# Nanobody mutations against Streptococcus PduH

The target was the PduH protein from Streptococcus.

Target sequence: MPMFYQATKPVILIYKLGKVPEDKLTQLELGMEEEGIPFLKETIELSSESIVSLAHQAAQTSPLSVGLAINEREIVLHYRNLQTEQFFYRLSDYPNQSNRSLRILGTNAAKLVKGTPLIQDSALETSF

Starting nanobody, numbered sequentially along the chain: EVQLVESGGGLVQAGGSLRLFCAASGFTVSDYDLAWLRQAPGKRREWVALIFDEDRINYAKSVKDRFTISRDNAKNTVSLQMNSLKPEDTAIYFCAKLGGKDDNDSTSWGQGTQVTVSS

The predicted pose of the binder on its target:
Amino acid sequence: MPMFYQATKPVILIYKLGKVPEDKLTQLELGMEEEGIPFLKETIELSSESIVSLAHQAAQTSPLSVGLAINEREIVLHYRNLQTEQFFYRLSDYPNQSNRSLRILGTNAAKLVKGTPLIQDSALETSF
Amino acid sequence: EVQLVESGGGLVQAGGSLRLFCAASGFTVSDYDLAWLRQAPGKRREWVALIFDEDRINYAKSVKDRFTISRDNAKNTVSLQMNSLKPEDTAIYFCAKLGGKDDNDSTSWGQGTQVTVSS
């Protein structure tokens, strides 16, 4: 059941689909917390939509125009003003990626909000 | 019809400078978020510089303080000033129009311009 009432405060929105390794989710969250940008998680029990589409919906719902979606295999960072297929970053096979890459992805989500320099990481891909 | 045409690429020695230009037609650059991206041989395309409004610019950390994105609303262009160039900056550079203030606007990009930095 999607949340019909957004948080009243500006947050990055994270959609969780399915069973997500909590240790990896924690690393992603720490990246945003260290940059001082609040986030809200919402669990999606079932969806026929792609993880990329859910991330874009999160970005469009977020008052900060930045959204993420995570399932058991990949994390997608999206931005409101992109086309749905043109995700900002994707981290594939994240359970096997380093905690540093998870942390950098969360850090970059916050940096995108703040206008501060984005950190490059070879595991992060763009759709362009 | 939306078009973006990049120019100003070329061969330059390490430590040198180049200025890239992106001529926009079919839209007004002041109405949109804009970006430069690059793709090096054998590598994924990466964000280089983004300009969301006149006060908010993101750079990749590797180019911060060396590259400057700007737009010229009178000429309807976006530029990327690239200083202190390194061999690692060798790539095809693309200019992109991100979405606008209207939900129906879509992202577009140009054909790219090659930048080669020799050591």
């Amino acid at each position: 059941m999607p949340m019909f009432y957004q948080a009243t405060k500006p947050v990055i929105l994270i959609y969780k689909l399915g069973k997500v390794p909590e240790d990896k989710l924690t690393q992603l969250e720490l990246g945003m917390e260290e940059e001082g940008i609040p986030f809200l998680k919402e669990t999606i029990e079932l969806s026929s939509e792609s993880i990329v589409s859910l991330a874009h919906q999160a970005a469009q719902t977020s008052p900060l125009s930045v959204g993420l979606a995570i399932n058991e295999r990949e994390i997608v960072l999206h931005y409101r003003n992109l086309q749905t297929e043109q995700f900002f970053y994707r981290l594939s096979d994240y359970p096997n990626q380093s905690n540093r890459s998870l942390r950098i992805l969360g850090t970059n989500a916050a940096k995108l909000v703040k206008g501060t320099p984005l950190i490059q990481d070879s595991a992060l891909e763009t759709s362009f | 019809e939306v078009q973006l045409v990049e120019s100003g690429g070329g061969l330059v020695q390490a430590g040198g400078s180049l200025r890239l230009f992106c001529a926009a037609s079919g839209f007004t650059v002041s109405d949109y978020d804009l970006a430069w991206l690059r793709q090096a041989p054998g590598k994924r395309r990466e964000w280089v510089a983004l300009i969301f409004d006149e006060d908010r610019i993101n750079y990749a950390k590797s180019v911060k303080d060396r590259f400057t994105i700007s737009r010229d609303n009178a000429k309807n262009t976006v530029s990327l000033q690239m200083n202190s160039l390194k061999p690692e900056d060798t790539a095809i550079y693309f200019c992109a129009k991100l979405g606008g203030k209207d939900d129906n606007d879509s992202t577009s990009w140009g054909q790219g311009t090659q930048v080669t930095v020799s050591s």

All structures and binding effects described here, however plausible, were computed rather than measured.

## Gly100→Ser/Ser106→Gly/Thr107→Phe

With these three CDR3 mutations, predicted affinity climbed. Thr107 had hydrogen-bonded to target Gln86 and rested against Gln86 and Phe128. Phenylalanine gave up the bond but kept both packing partners, plausibly suiting the aromatic Phe128. Positions 100 and 106 still only grazed target Asn81 and Gln83, respectively.

Binder Asn104 gained contact with target Asn81, while framework contacts with target Gln120, Ser122 and Thr126 were lost. This comparison could not apportion credit, and all three mutations passed into the incumbent, the best design so far.

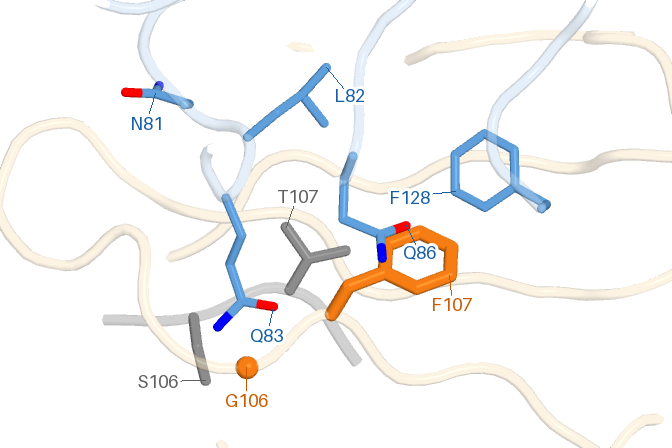
Thr107→Phe and Ser106→Gly near target Gln83, Gln86 and Phe128, with old side chains gray, new ones orange and target residues blue. The close-ups each come from a single predicted structure, whose polar contacts are dashed; the text follows the consensus of the predictions, so the two can differ.

## Tyr59→Trp

Modelled binding moved sharply downward. This CDR2 position kept its main-chain hydrogen bond with target Leu118, and the larger ring reached target Pro117. However, binder Lys61 lost its own contact with that proline, and binder Arg56 and Asn58 lost theirs with target Leu112. The indole may have gained its place at its neighbors' expense. Tyr59 stayed.

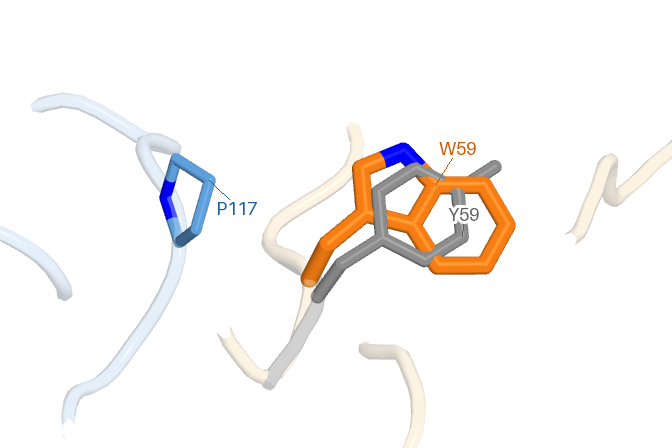
Tyr59→Trp beside target Pro117.

## Leu34→Met

This mutant was predicted to be a better binder. Neither residue at this CDR1 position made lasting contact with the target, although binder Arg44 regained its hydrogen bond to the backbone of target Ser122. The position usually faces a nanobody's core, so flexible methionine may have helped through internal packing. Met34 joined the incumbent.

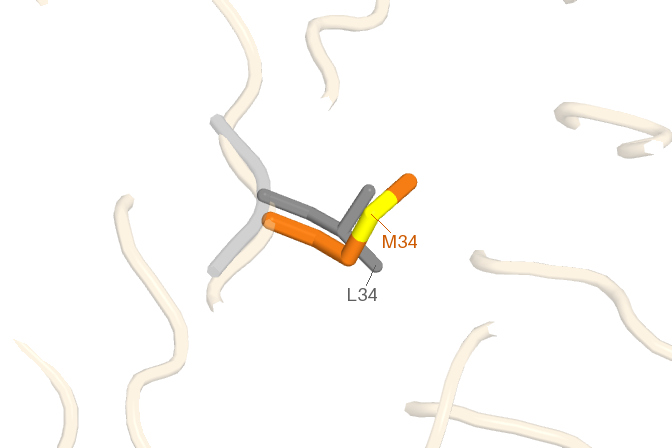
Leu34→Met, with no target residue near enough to draw.

## Ile57→Phe

The mutant was expected to associate far less readily than the incumbent. Both side chains at this CDR2 position merely brushed target Gly115, and binder Arg56 even gained a hydrogen bond to the backbone of target Val113. The contacts did not explain the loss, and Ile57 was retained.

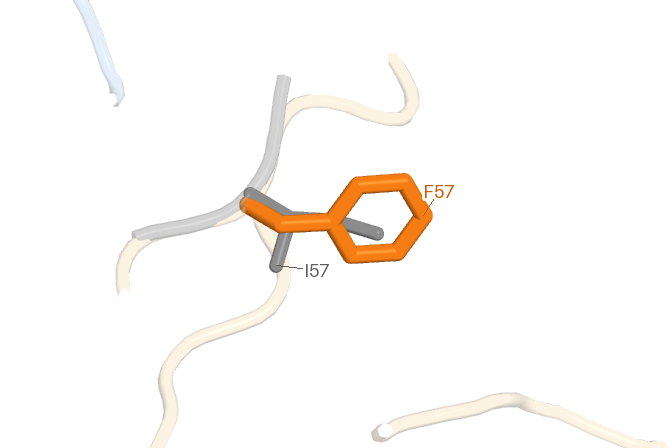
Ile57→Phe, with no target residue within drawing distance.

## Asp33→Asn

This CDR1 change greatly decreased computed affinity. Asp33 had hydrogen-bonded to target Tyr79 and Asn81, whereas the mutant could not be placed reliably on the target. Since asparagine is nearly the same size, the site probably depended on the carboxylate's charge or its two accepting oxygens. Asp33 stayed.

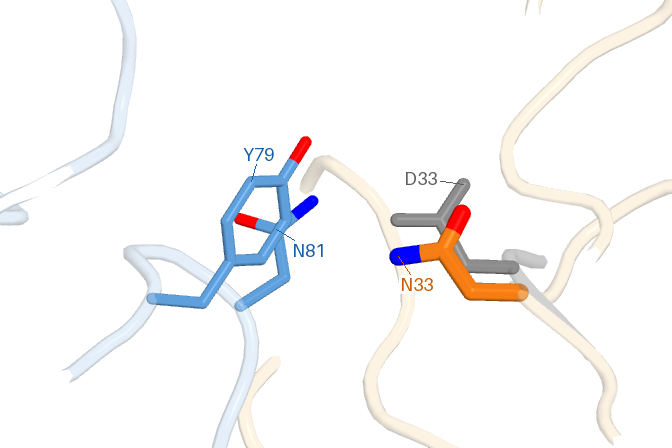
Asp33→Asn beside target Tyr79 and Asn81.

## Leu50→Phe

With phenylalanine at this CDR2 position, predicted affinity fell steeply. Leu50 had lain against target Phe88, and no dependable binding arrangement emerged for the mutant. The ring may have been too bulky for a patch shared with binder Trp47. Leucine was kept.

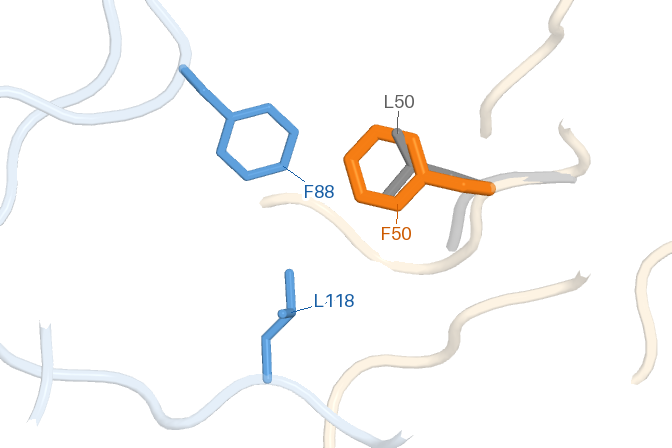
Leu50→Phe near target Phe88 and Leu118.

## Lys101→Arg

The direction of modelled binding was strongly downward. Lys101 in CDR3 had skimmed target Arg80 and Asn81, and arginine did likewise while also brushing target Ser65. Binder Arg44 gained a salt bridge to target Glu125, and binder Glu46 met target Gln120. These gains left the decline unexplained, and the incumbent stood.

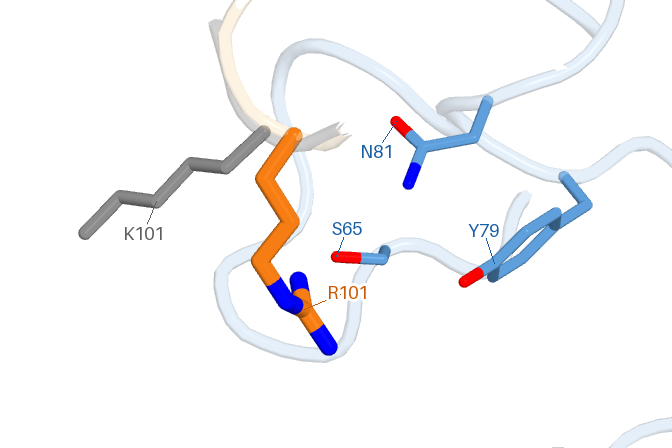
Lys101→Arg near target Ser65, Tyr79 and Asn81.

## Met34→Leu/Asp105→Glu/Phe107→Leu

The prediction was for a much worse binder. In the incumbent, Phe107 lay against target Leu82, Gln83, Gln86 and Phe128. Leucine kept only the Phe128 packing, although the backbones of Glu105 and Leu107 bonded to target Gln83 and Gln86, respectively. Binder Arg44, Lys61 and Asn104 each lost a contact.

Reduced coverage at 107 and reversal of the helpful Met34 could both have contributed. None of the mutations was kept.

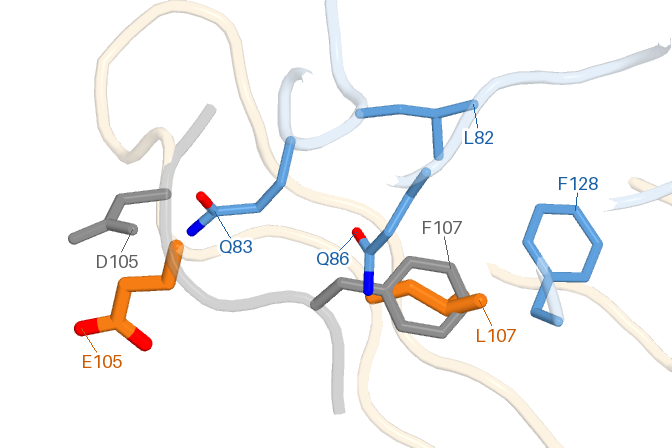
Phe107→Leu and Asp105→Glu near target Leu82, Gln83, Gln86 and Phe128.

## Leu50→Lys/Tyr59→Trp/Phe107→Lys

This combination was modelled as binding far less readily than the incumbent and was dropped. It yielded no trustworthy complex. Lysines replaced hydrophobic partners of target Phe88 and Phe128, where burying charge would probably be costly, but Trp59 had already been unfavorable alone.

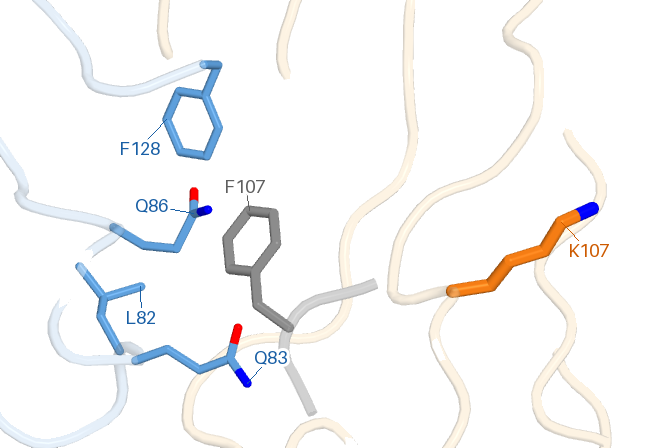
Phe107→Lys laid onto the earlier design's pose, near target Leu82, Gln83, Gln86 and Phe128.

## Asn58→Tyr/Gly99→Gln/Lys101→His

Together these changes greatly reduced predicted affinity, and the binder's placement became uncertain. Asn58 in CDR2 had hydrogen-bonded to the target backbone at Lys111 and Thr116, while Gly99 in CDR3 shared a main-chain bond with target Asn81. Larger residues may have obstructed either close approach, though His101 could also have mattered. The incumbent remained.

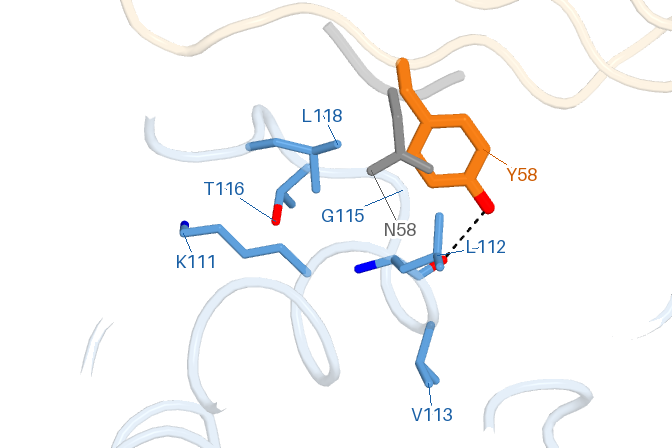
Asn58→Tyr among target Lys111, Leu112, Gly115 and Thr116.

## Asn58→Ala/Lys101→Gly/Asp105→Pro

Where these mutations were made, computed affinity plunged, and no reliable complex was found. Alanine lacked the amide through which Asn58 had bonded to the target backbone. Glycine and proline replaced residues with only glancing contacts, but may have reshaped CDR3. The effects were inseparable, and all three were discarded.

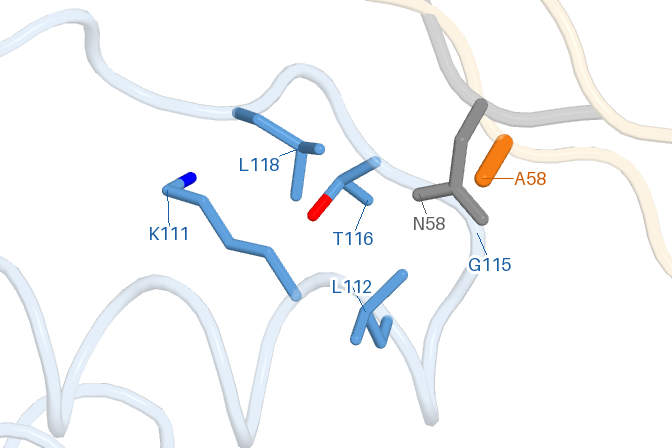
Asn58→Ala near target Lys111, Leu112, Gly115 and Thr116.

## Asp33→Val/Ile57→Asn/Phe107→His

Expected binding shifted far downward, with no convincing placement on the target. Valine could not reproduce the bonds from Asp33 to target Tyr79 and Asn81, and histidine offered target Leu82 and Phe128 a more polar ring. Either might have hurt, as might replacing the peripheral Ile57. The incumbent was unchanged.

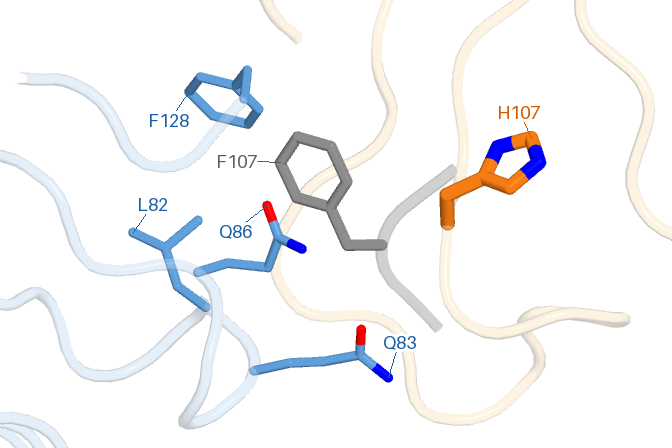
Phe107→His laid onto the earlier design's pose, near target Leu82, Gln83, Gln86 and Phe128.

## Arg56→Ser/Asn58→Ser/Ser100→Arg

This was a much poorer binder by prediction, with unresolved geometry. Arg56 and Asn58 had together bonded to the target backbone at Lys111, Leu112 and Thr116. Serines were perhaps too short to do so, while Arg100 added bulk and charge where serine had grazed target Asn81. None was carried forward.

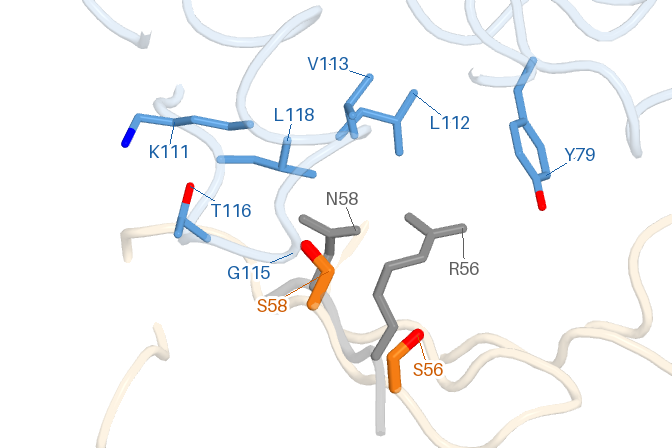
Asn58→Ser and Arg56→Ser laid onto the earlier design's pose, near target Lys111, Leu112, Gly115 and Thr116.

## Asp105→Phe

The mutant was predicted to associate much less readily than the incumbent and could not be positioned with confidence. Asp105 had made only marginal contact with target Gln83, so lost contacts offered little explanation. A hydrophobic ring may have disturbed the CDR3 loop itself. Aspartate stayed.

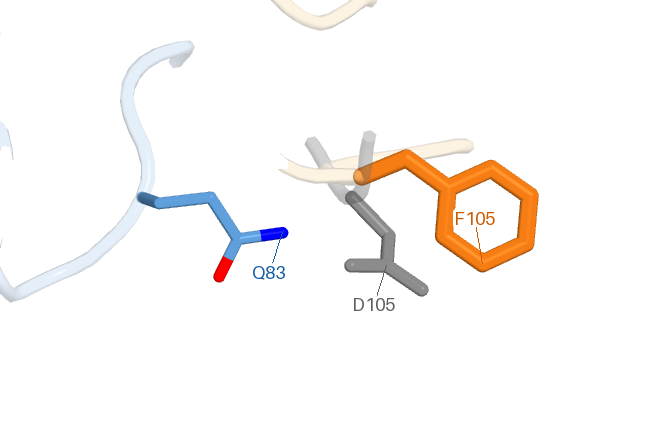
Asp105→Phe beside target Gln83.

## Arg56→Met/Asn58→Thr/Asn104→Glu

These changes sharply lowered modelled affinity and left no credible bound arrangement. All three replaced side chains that had bonded to the target backbone, Asn104 doing so at target Arg80. Methionine and glutamate side chains normally donate no hydrogen bonds, and threonine has less reach than asparagine, so any could have contributed. The incumbent held.

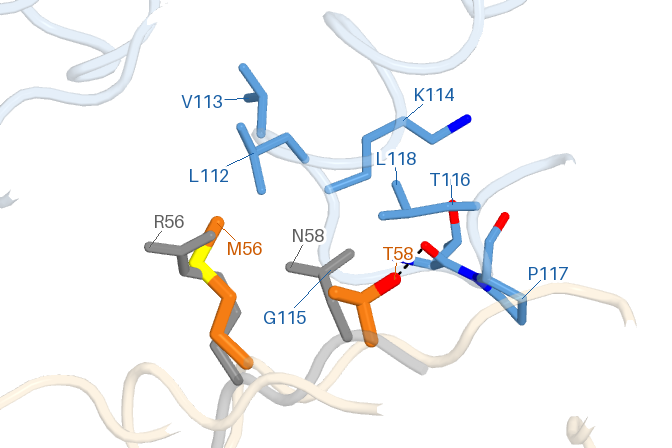
Asn58→Thr and Arg56→Met along the target stretch from Leu112 to Leu118.

## Asp105→Tyr

With tyrosine here, predicted affinity dropped heavily. Like aspartate, it only grazed target Gln83, but neighboring binder Asn104 lost its bond to the backbone of target Arg80. Both aromatics had now fared badly at 105, suggesting that the loop preferred a small or acidic residue. Asp105 was retained.

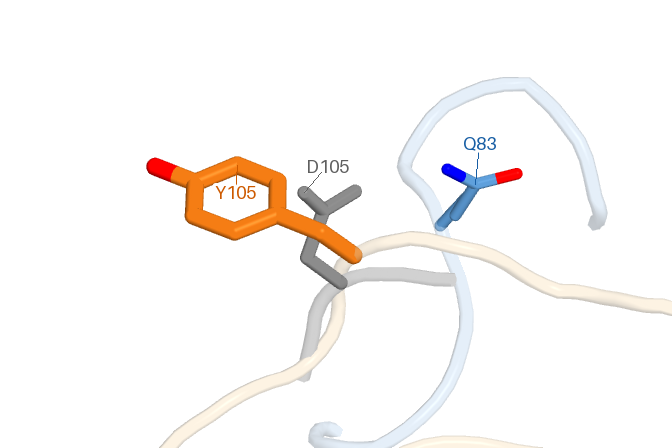
Asp105→Tyr beside target Gln83.

## Ser100→Gly

This reversion sent computed binding steeply downward. The glycine backbone bonded to target Gln83, and binder Arg44 gained a salt bridge to target Glu125. However, binder Asn104 lost its hold on target Arg80 and Asn81, and binder Phe107 left target Leu82. Although serine scarcely met the target, it probably restrained CDR3 in a useful shape, and it was kept.

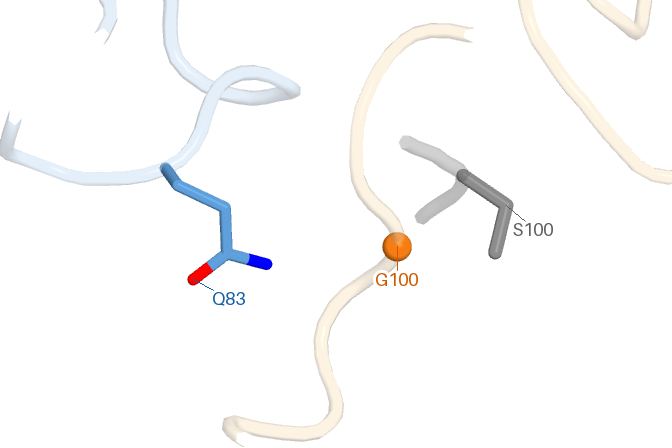
Ser100→Gly near target Gln83, with the old binder laid onto the new pose.

## Gly100→Ser/Ser106→Gly/Thr107→Phe with Leu34→Met

The best design overall carried these four mutations. It was predicted to bind far better than the starting nanobody, with moderate confidence in the modelled interface.

Final sequence: EVQLVESGGGLVQAGGSLRLFCAASGFTVSDYDMAWLRQAPGKRREWVALIFDEDRINYAKSVKDRFTISRDNAKNTVSLQMNSLKPEDTAIYFCAKLGSKDDNDGFSWGQGTQVTVSS

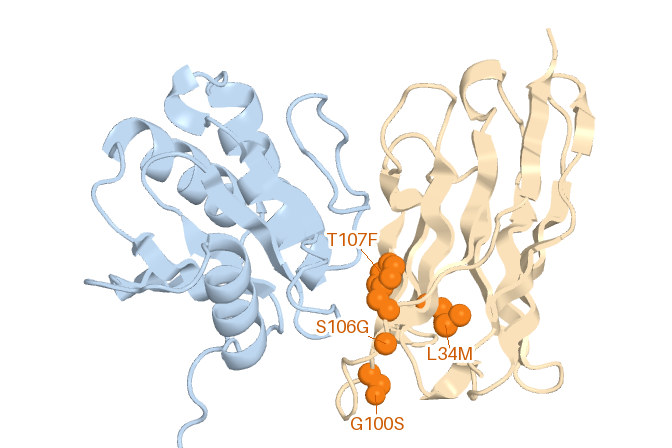
The whole final complex, with the target pale blue, the binder pale orange and side chains that differ from the start as orange spheres.

## What the predictions favored against PduH

The predictions favored hydrophobic cover for the target's aromatic residues. Binder Leu37, Trp47, Phe107 and Trp109 surrounded target Phe128, binder Trp47 and Leu50 met target Phe88, and binder Phe52 met target Tyr79. Leucine suited position 50 much better than phenylalanine, while the case for Phe107 rested only on combined mutations.

The favored polar contacts were binder Asp33 with target Tyr79 and Asn81, and the hydrogen-bonding side chains of binder Arg44, Arg56, Asn58 and Asn104 with the target backbone. Of these, only Asp33 was tested alone. Main-chain bonds also tied binder Tyr59 and Lys61 to target Leu118, and binder Gly99 to target Asn81.

Binder residues with little direct contact mattered too, with Met34 preferred over leucine, Ser100 over glycine and Lys101 over arginine. The predictions argued against neutralizing Asp33, enlarging Tyr59 to tryptophan, or placing aromatic rings at binder positions 50, 57 and 105.